The target is a bacterial pentapeptide MXKDX repeat protein.

Target sequence: MKFSLAFAALTLLAAPTLAEDMKMDATTMTCADLMKMDMTGMMDAGMAMKGAMKDDAKTTAMTDEEVTKAAEEACKMHPEGTVMDAMKM

Starting minibinder sequence: SSYKEEVREFYEKNLPKLRRLGRKAGKPDEVREFEREFEERIKNAEDDEDSVLSLMFLFQRIKRKLRALA

Structure prediction before any mutation:
């Protein structure tokens, strides 16, 4: 009679999928969002930014790492909007 | 060391996936050599954001290479 209670179902591994459903959209990502990311999130954000900016000659010439650092620095200078807008300044 | 702890956790979490990808790509020896080199780099790295970010992108680079071969 170990798991007749509904609470075993509450621990059912239904970890919220919101984090997995949160897709990183480089065109709408805000600097506020970027600044609160851990290192894994920042790496993923930089890769997403480079992919979204493939038509920008400056960004195309940069490595993923260079784009990531540039995004962080741009957001420090222009924290009030999107990462993409900050990087274009 | 908060930054170095973060890359070590990332590495430990993602290494099994890299090993599977290496076997699928026919490159298990390349992954074993990478493990040895990466672990030494973590040990010797500065505990700062830039050094850790560089390590994480180093890991991503071999993953991308192996995906292209698999």
């Amino acid at each position: 009679m170990k798991f007749s209670l509904a609470f075993a179902a509450l621990t059912l591994l239904a970890a919220p999928t919101l984090a997995e459903d949160m897709k990183m959209d480089a065109t709408t990502m805000t600097c506020a969002d970027l600044m609160k990311m851990d290192m894994t999130g920042m790496m993923d954000a930089g890769m997403a930014m480079k992919g979204a900016m493939k038509d920008d000659a400056k960004t195309t010439a940069m490595t993923d790492e260079e784009v990531t650092k540039a995004a962080e620095e741009a957001c420090k200078m222009h924290p009030e909007g999107t990462v993409m807008d900050a990087m274009k300044m | 060391s908060s930054y170095k702890e973060e890359v070590r956790e990332f590495y430990e979490k993602n290494l099994p996936k890299l090993r599977r990808l290496g076997r699928k790509a026919g490159k298990p020896d390349e992954v074993r050599e990478f493990e040895r080199e990466f672990e030494e780099r973590i040990k010797n790295a500065e505990d700062d954001e830039d050094s850790v970010l560089s390590l994480m992108f180093l890991f991503q680079r071999i993953k991308r290479k192996l995906r292209a071969l698999a």

Every structure and binding outcome here is computed, and none has been measured.

The first mutant carries the binder edits Phe57Leu and Gln60Met, and the predicted outcome is a large loss of binding relative to the parent, the best design so far. In the parent, Phe57 in helix 3 lies against target Met43, Met47, Asp64, Glu65 and Thr68, while Gln60 meets target Met47. The mutant cannot be placed reliably on the target. Losing the broad aromatic ring may be responsible, but the edits are not separated.

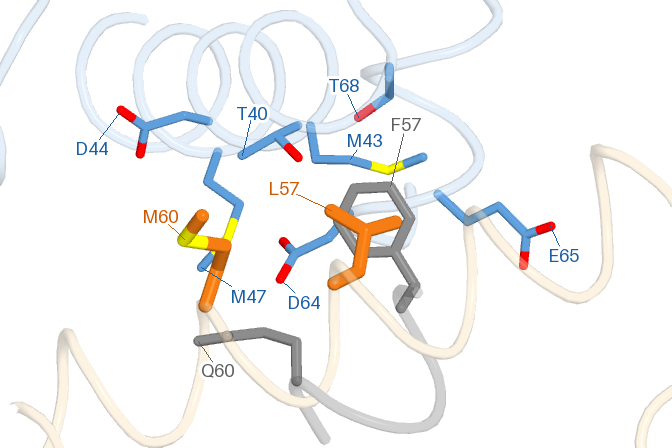
Phe57Leu and Gln60Met near target Met43, Met47, Asp64, Glu65 and Thr68, with old side chains gray, new ones orange and target residues blue. Throughout, dashed lines are the polar contacts of just the one model drawn; only those that persist from model to model count as bonds in the text.

The Glu6Gln, Arg41Lys and Ser54Lys mutant is predicted to be a greatly impaired binder. It sits differently, losing the hydrogen bonds from binder position 6 to the target's Met39 backbone and from Ser54 to target Glu65. Gln6 only grazes target Leu12, and position 41 has no lasting contact in either design.

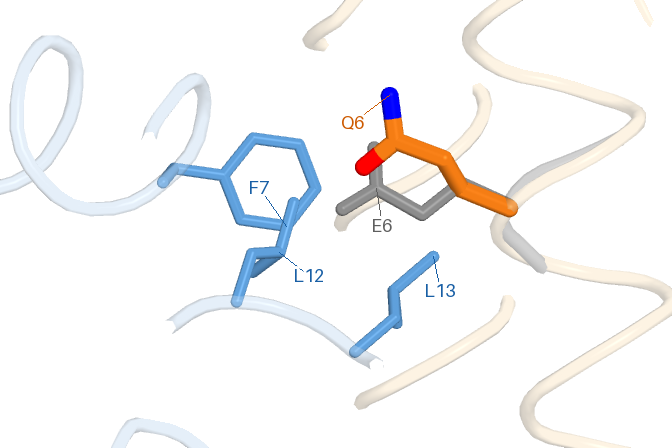
Glu6Gln near target Phe7, Leu12 and Leu13, with the parent laid onto the new pose.

With Glu49Asp and Met56Glu, computed affinity comes out far behind the parent's. The parent's Glu49 touches target Met39 and lies near the like-charged Glu72, while its Met56 rests against target Met39, Thr40 and Met43. No dependable complex emerges for the mutant, plausibly because a carboxylate at position 56 is costly to bury among methionines.

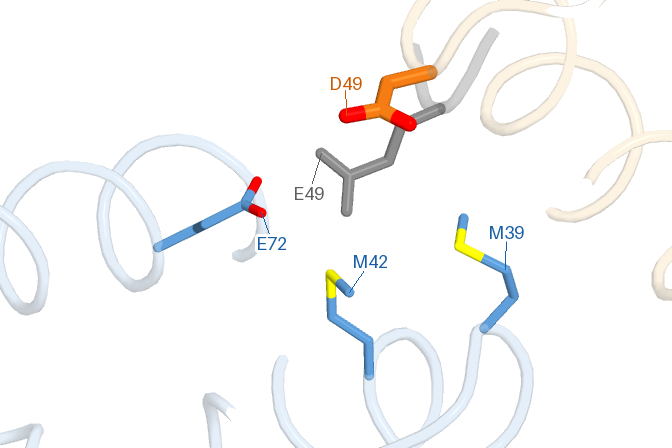
Glu49Asp near target Met39, Met42 and Glu72, with the mutant laid onto the parent's pose.

With Glu6Gln alone, the modelled grip on the target is much tighter than before. In helix 1, glutamine keeps both the packing against target Met39 and the hydrogen bond to its backbone, while removing a negative charge beside target Asp38. Relief of repulsion is the likely benefit, and the earlier loss with this edit appears to stem from its companions. This mutant becomes the parent.

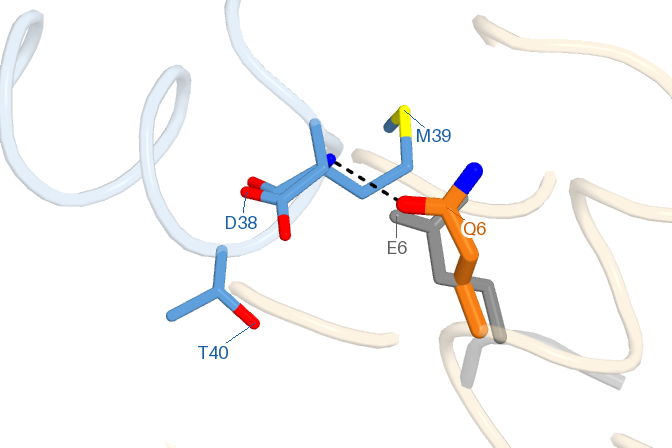
Glu6Gln beside target Asp38, Met39 and Thr40.

Between the parent and the Ile42Leu, Glu49Arg and Leu53Phe mutant, the better predicted binder is the mutant. Arg49 stays against target Met39 and replaces a like-charge pairing with a salt bridge to target Glu72. Leu53 touched target Met39, Thr68 and Lys69; Phe53 gives up the lysine and reaches Met42 and Met43. Binder position 42 makes no steady contact. Elsewhere, binder Val7 replaces Val52 against target Met39, and Phe57 leaves target Met47. Both charge pairing and aromatic packing may help, and all three edits are carried forward.

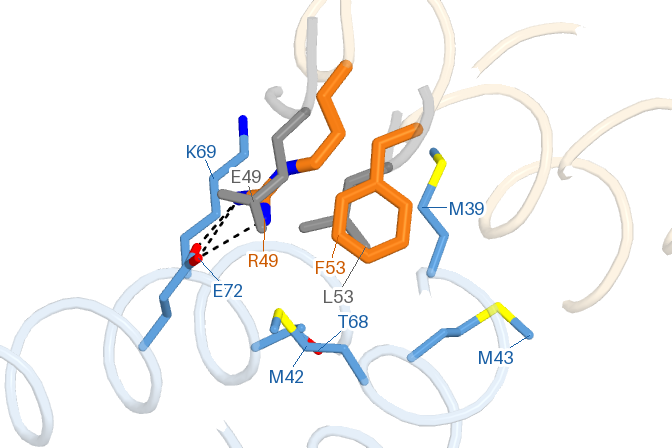
Leu53Phe and Glu49Arg among target Met39, Met42, Met43, Thr68, Lys69 and Glu72.

If Tyr3Phe, Phe57Tyr and Arg64Asn are introduced, binding is expected to weaken sharply. In the parent, Tyr3 touches target Met39, Phe57 spans target Met43, Asp64, Glu65 and Thr68, and Arg64 forms a salt bridge with target Asp64. The mutant's placement is uncertain. Asparagine cannot supply the bridging charge, and the added hydroxyl at position 57 may also fit poorly.

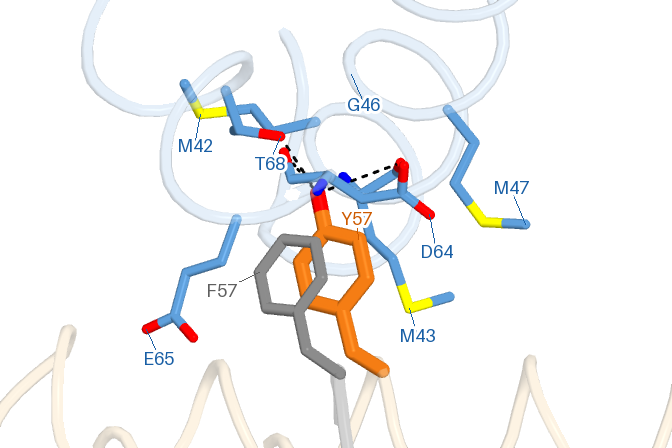
Phe57Tyr near target Met43, Met47, Asp64, Glu65 and Thr68.

The computed outcome of Phe10Tyr is a loss of binding. The binder's ring keeps its contact with target Met43 and now also reaches Thr40, so the contacts alone do not explain the result. One possibility is that the hydroxyl sheds water without gaining a hydrogen bond in return.

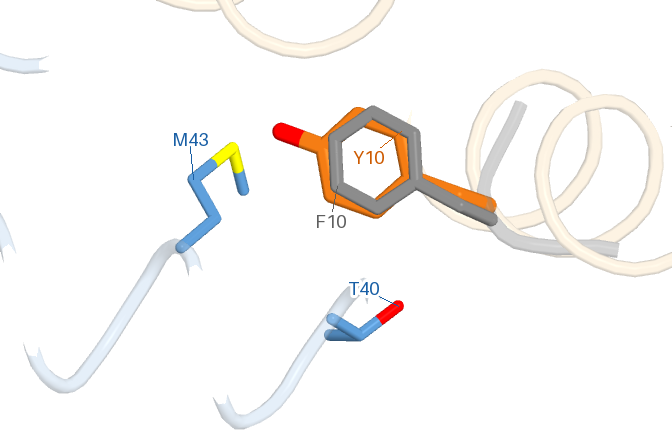
Phe10Tyr beside target Thr40 and Met43.

For Arg49Glu, Phe53Trp and Phe57His, the predicted verdict is a severely impaired binder. No trustworthy arrangement is found. Glutamate would restore the repulsion with target Glu72, while the two phenylalanines that share target Met43 give way to a bulkier ring and a more polar one. Any of these could contribute.

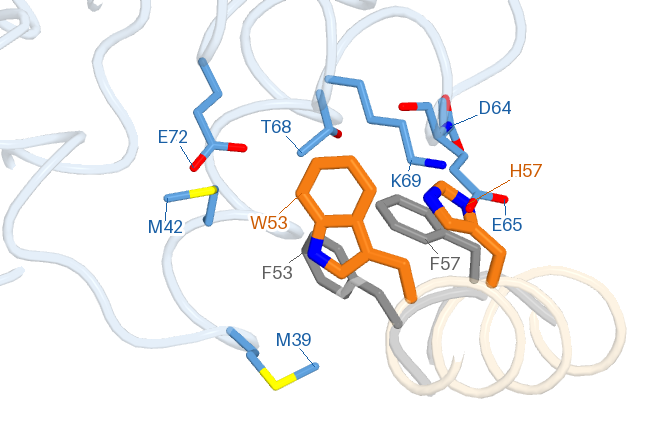
Phe53Trp and Phe57His near target Met39, Met42, Glu65 and Thr68, with the mutant laid onto the parent's pose.

The modelled affinity of the Gln6Glu and Arg49Glu mutant falls far behind the parent's. The binder shifts, and neither position holds a steady contact, so the hydrogen bond to target Met39 and the salt bridge to Glu72 vanish. Binder Tyr3 and Val7 also leave target Met39, and Phe10 moves from target Met43 to Thr40. Repulsion from the target's Asp38 and Glu72 is a likely cause.

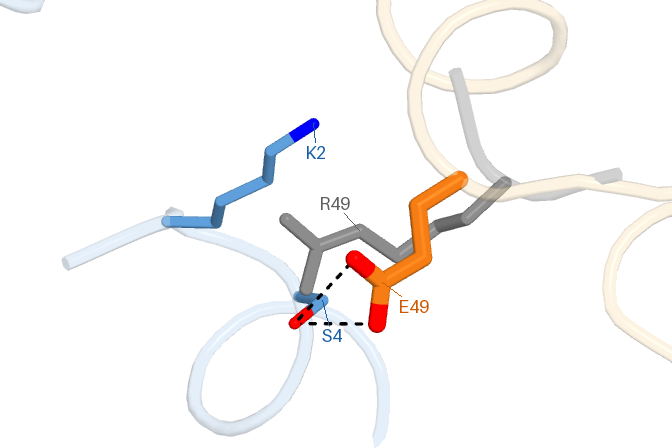
Arg49Glu near target Lys2 and Ser4, with the parent laid onto the new pose.

The Gln6Lys, Ser54Ala and Met56Val mutant has a much looser predicted grip. Its position is unresolved, leaving only the parent's contacts as a guide. Alanine lacks the hydroxyl that bonds to target Glu65, valine has less reach toward target Met39, Thr40 and Met43, and lysine may not reproduce glutamine's hydrogen bond to the target backbone.

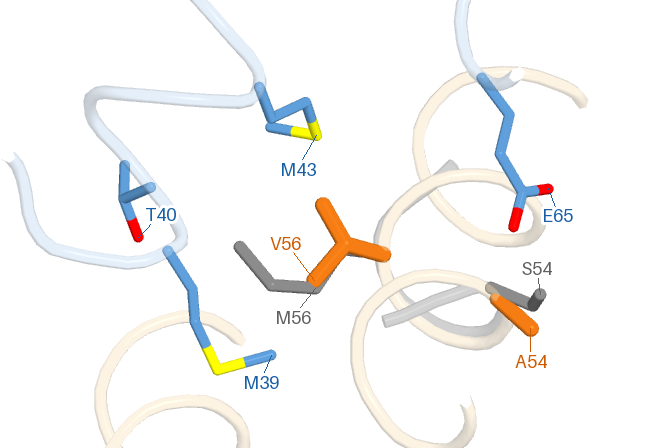
Met56Val and Ser54Ala near target Met39, Thr40, Met43 and Glu65, with the mutant laid onto the parent's pose.

Of the parent and the Glu33Arg mutant, neither is predicted to be clearly the better binder. This helix 2 position has no lasting target contact with either charge, which suggests that added positive charge helps only where it is suitably placed. The edit is not kept.

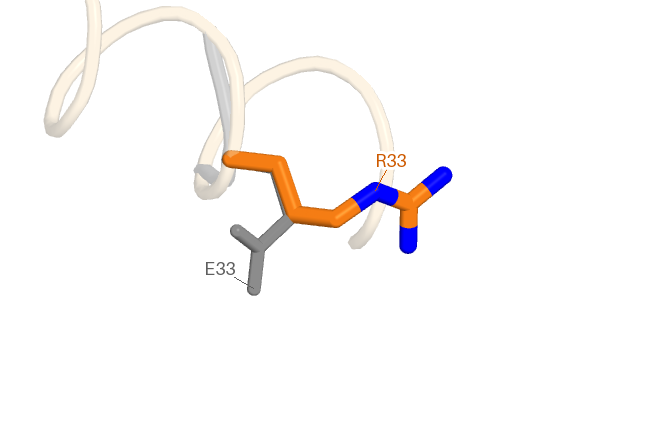
Glu33Arg, with the parent laid onto the new pose and no target residue close enough to draw.

If the binder receives Tyr3Phe, Phe53Leu and Phe57Asp, binding is expected to weaken greatly. No reliable complex is obtained. Position 3 loses a hydroxyl near target Met39, position 53 loses its ring among the target's methionines, and Asp57 would put a negative charge beside target Asp64 and Glu65. The last looks especially unfavorable, although its effect is not isolated.

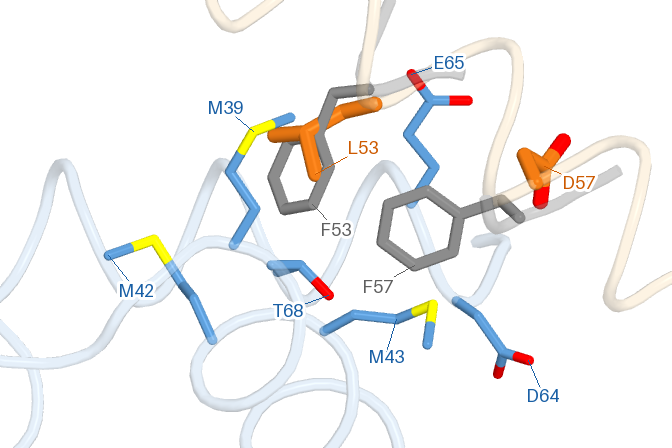
Phe53Leu and Phe57Asp near target Met39, Met43, Asp64 and Glu65, with the mutant laid onto the parent's pose.

The outcome of Phe53Asn is a large predicted loss of binding. Phe53 lies against target Met39, Met42, Met43 and Thr68, and this edit alone leaves the binder without a well-defined placement. A small polar amide is probably a poor substitute for a ring against flexible, polarizable methionine side chains.

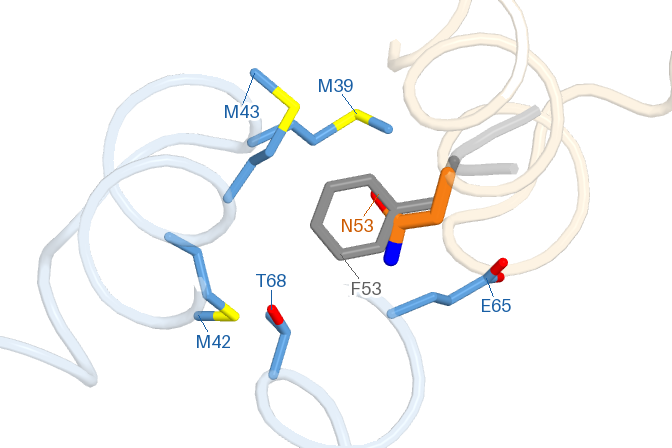
Phe53Asn near target Met39, Met42, Met43 and Thr68, with the mutant laid onto the parent's pose.

For Tyr3Pro and Lys13Arg, the computed verdict is an improved binder. Proline only brushes target Met39, where tyrosine packed against it, and binder Val7 loses its contact with that residue. Arg13 lightly touches target Thr40, whereas lysine had no steady partner. These contacts do not readily explain the gain. Both edits pass into the new parent.

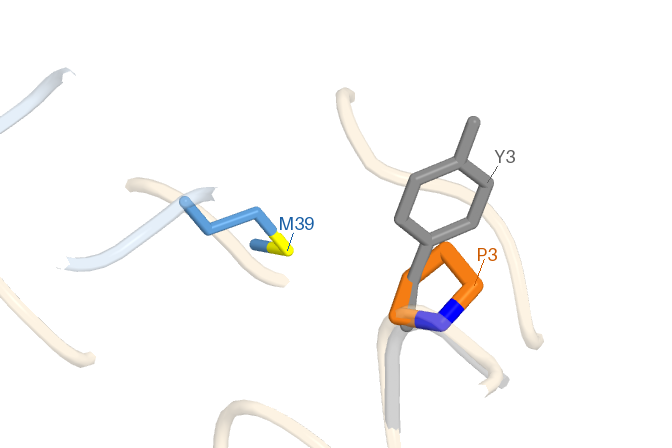
Tyr3Pro beside target Met39, with the previous parent laid onto the new pose.

Set against this parent, the predicted affinity of the Pro3Ile mutant comes out far behind. Ile3 and Val7 of the binder now both rest on target Met39, but Gln6 loses its packing and backbone hydrogen bond there. The new nonpolar contacts seem to displace a more valuable interaction.

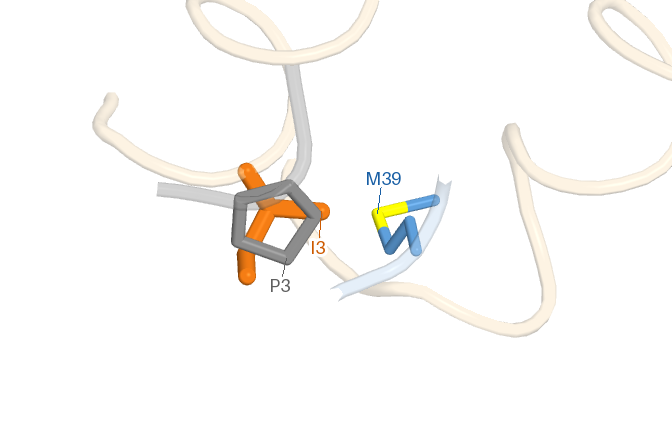
Pro3Ile beside target Met39.

With Arg32Glu, Arg49Leu and Lys63Arg, the modelled grip is far looser than before. The mutant cannot be positioned with confidence. Of the three binder residues replaced, only Arg49 steadily contacts the target, so loss of its salt bridge to Glu72 is the simplest explanation, though indirect effects of the others remain possible.

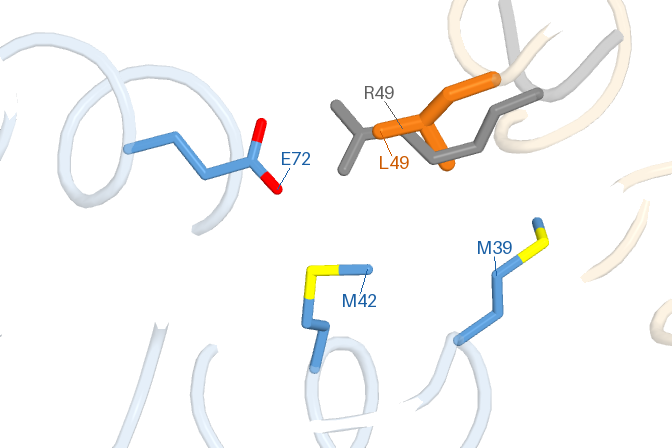
Arg49Leu near target Met39, Met42 and Glu72.

Between the parent and the Glu12Ser, Lys17Tyr and Phe53Leu mutant, the better predicted binder is the parent. Binder positions 12 and 17 have no steady contacts, while position 53 trades target Met43 for Lys69. The binder shifts, and Ser54 loses its hydrogen bond to target Glu65. New contacts, including a hydrogen bond from Arg49 to the target's Met37 backbone, apparently do not compensate.

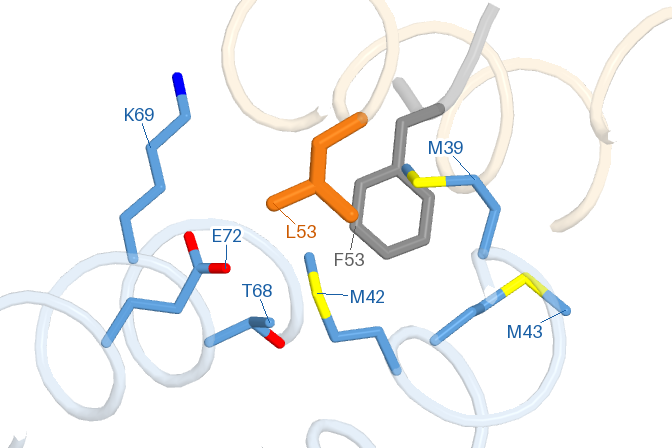
Phe53Leu among target Met39, Met42, Met43, Thr68 and Lys69.

If Pro3Lys is introduced, binding is expected to weaken. Lysine lies against target Met39, which proline only skimmed, and binder Val52 joins it there. The added contacts do not explain the loss, but as with isoleucine, fuller packing from position 3 accompanies a poorer result.

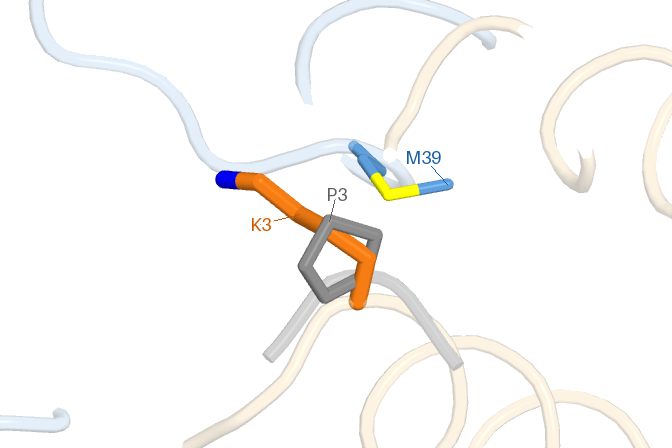
Pro3Lys beside target Met39.

The best design overall carries Tyr3Pro, Glu6Gln, Lys13Arg, Ile42Leu, Glu49Arg and Leu53Phe, and is predicted to bind far better than the starting design.

Final sequence: SSPKEQVREFYERNLPKLRRLGRKAGKPDEVREFEREFEERLKNAEDDRDSVFSLMFLFQRIKRKLRALA

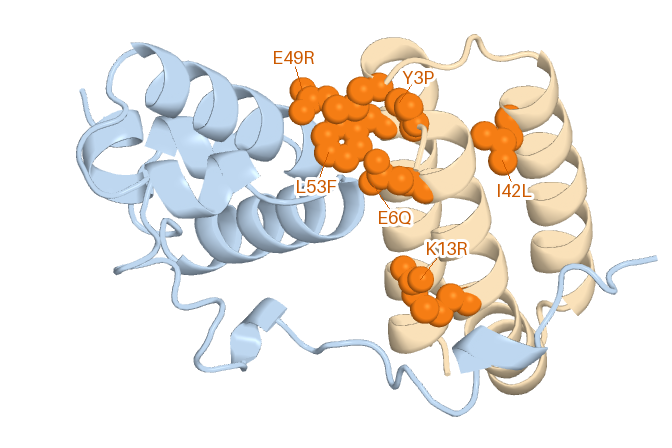
The final complex, with the target pale blue, the binder pale orange and side chains that differ from the start as orange spheres.

The predictions favor a binder that covers the target's Met39, Met42 and Met43 with large nonpolar side chains, here Phe10, Phe53, Met56 and Phe57, with Gln60 reaching toward target Met47. Single edits support phenylalanine over tyrosine at position 10 and over asparagine at 53. The evidence for positions 56, 57 and 60 comes only from combined edits.

Around this patch, they favor partners suited to an acidic rim. Neutral Gln6 bonds to the target's Met39 backbone near Asp38, Arg49 pairs with target Glu72, Ser54 with target Glu65, and Arg64 with target Asp64, although only the Gln6 preference is isolated. At binder position 3, proline is preferred to isoleucine or lysine despite touching less. The changes to avoid, by these predictions, are acidic residues facing the rim, small or polar replacements over the methionines, and extra packing that costs an existing hydrogen bond.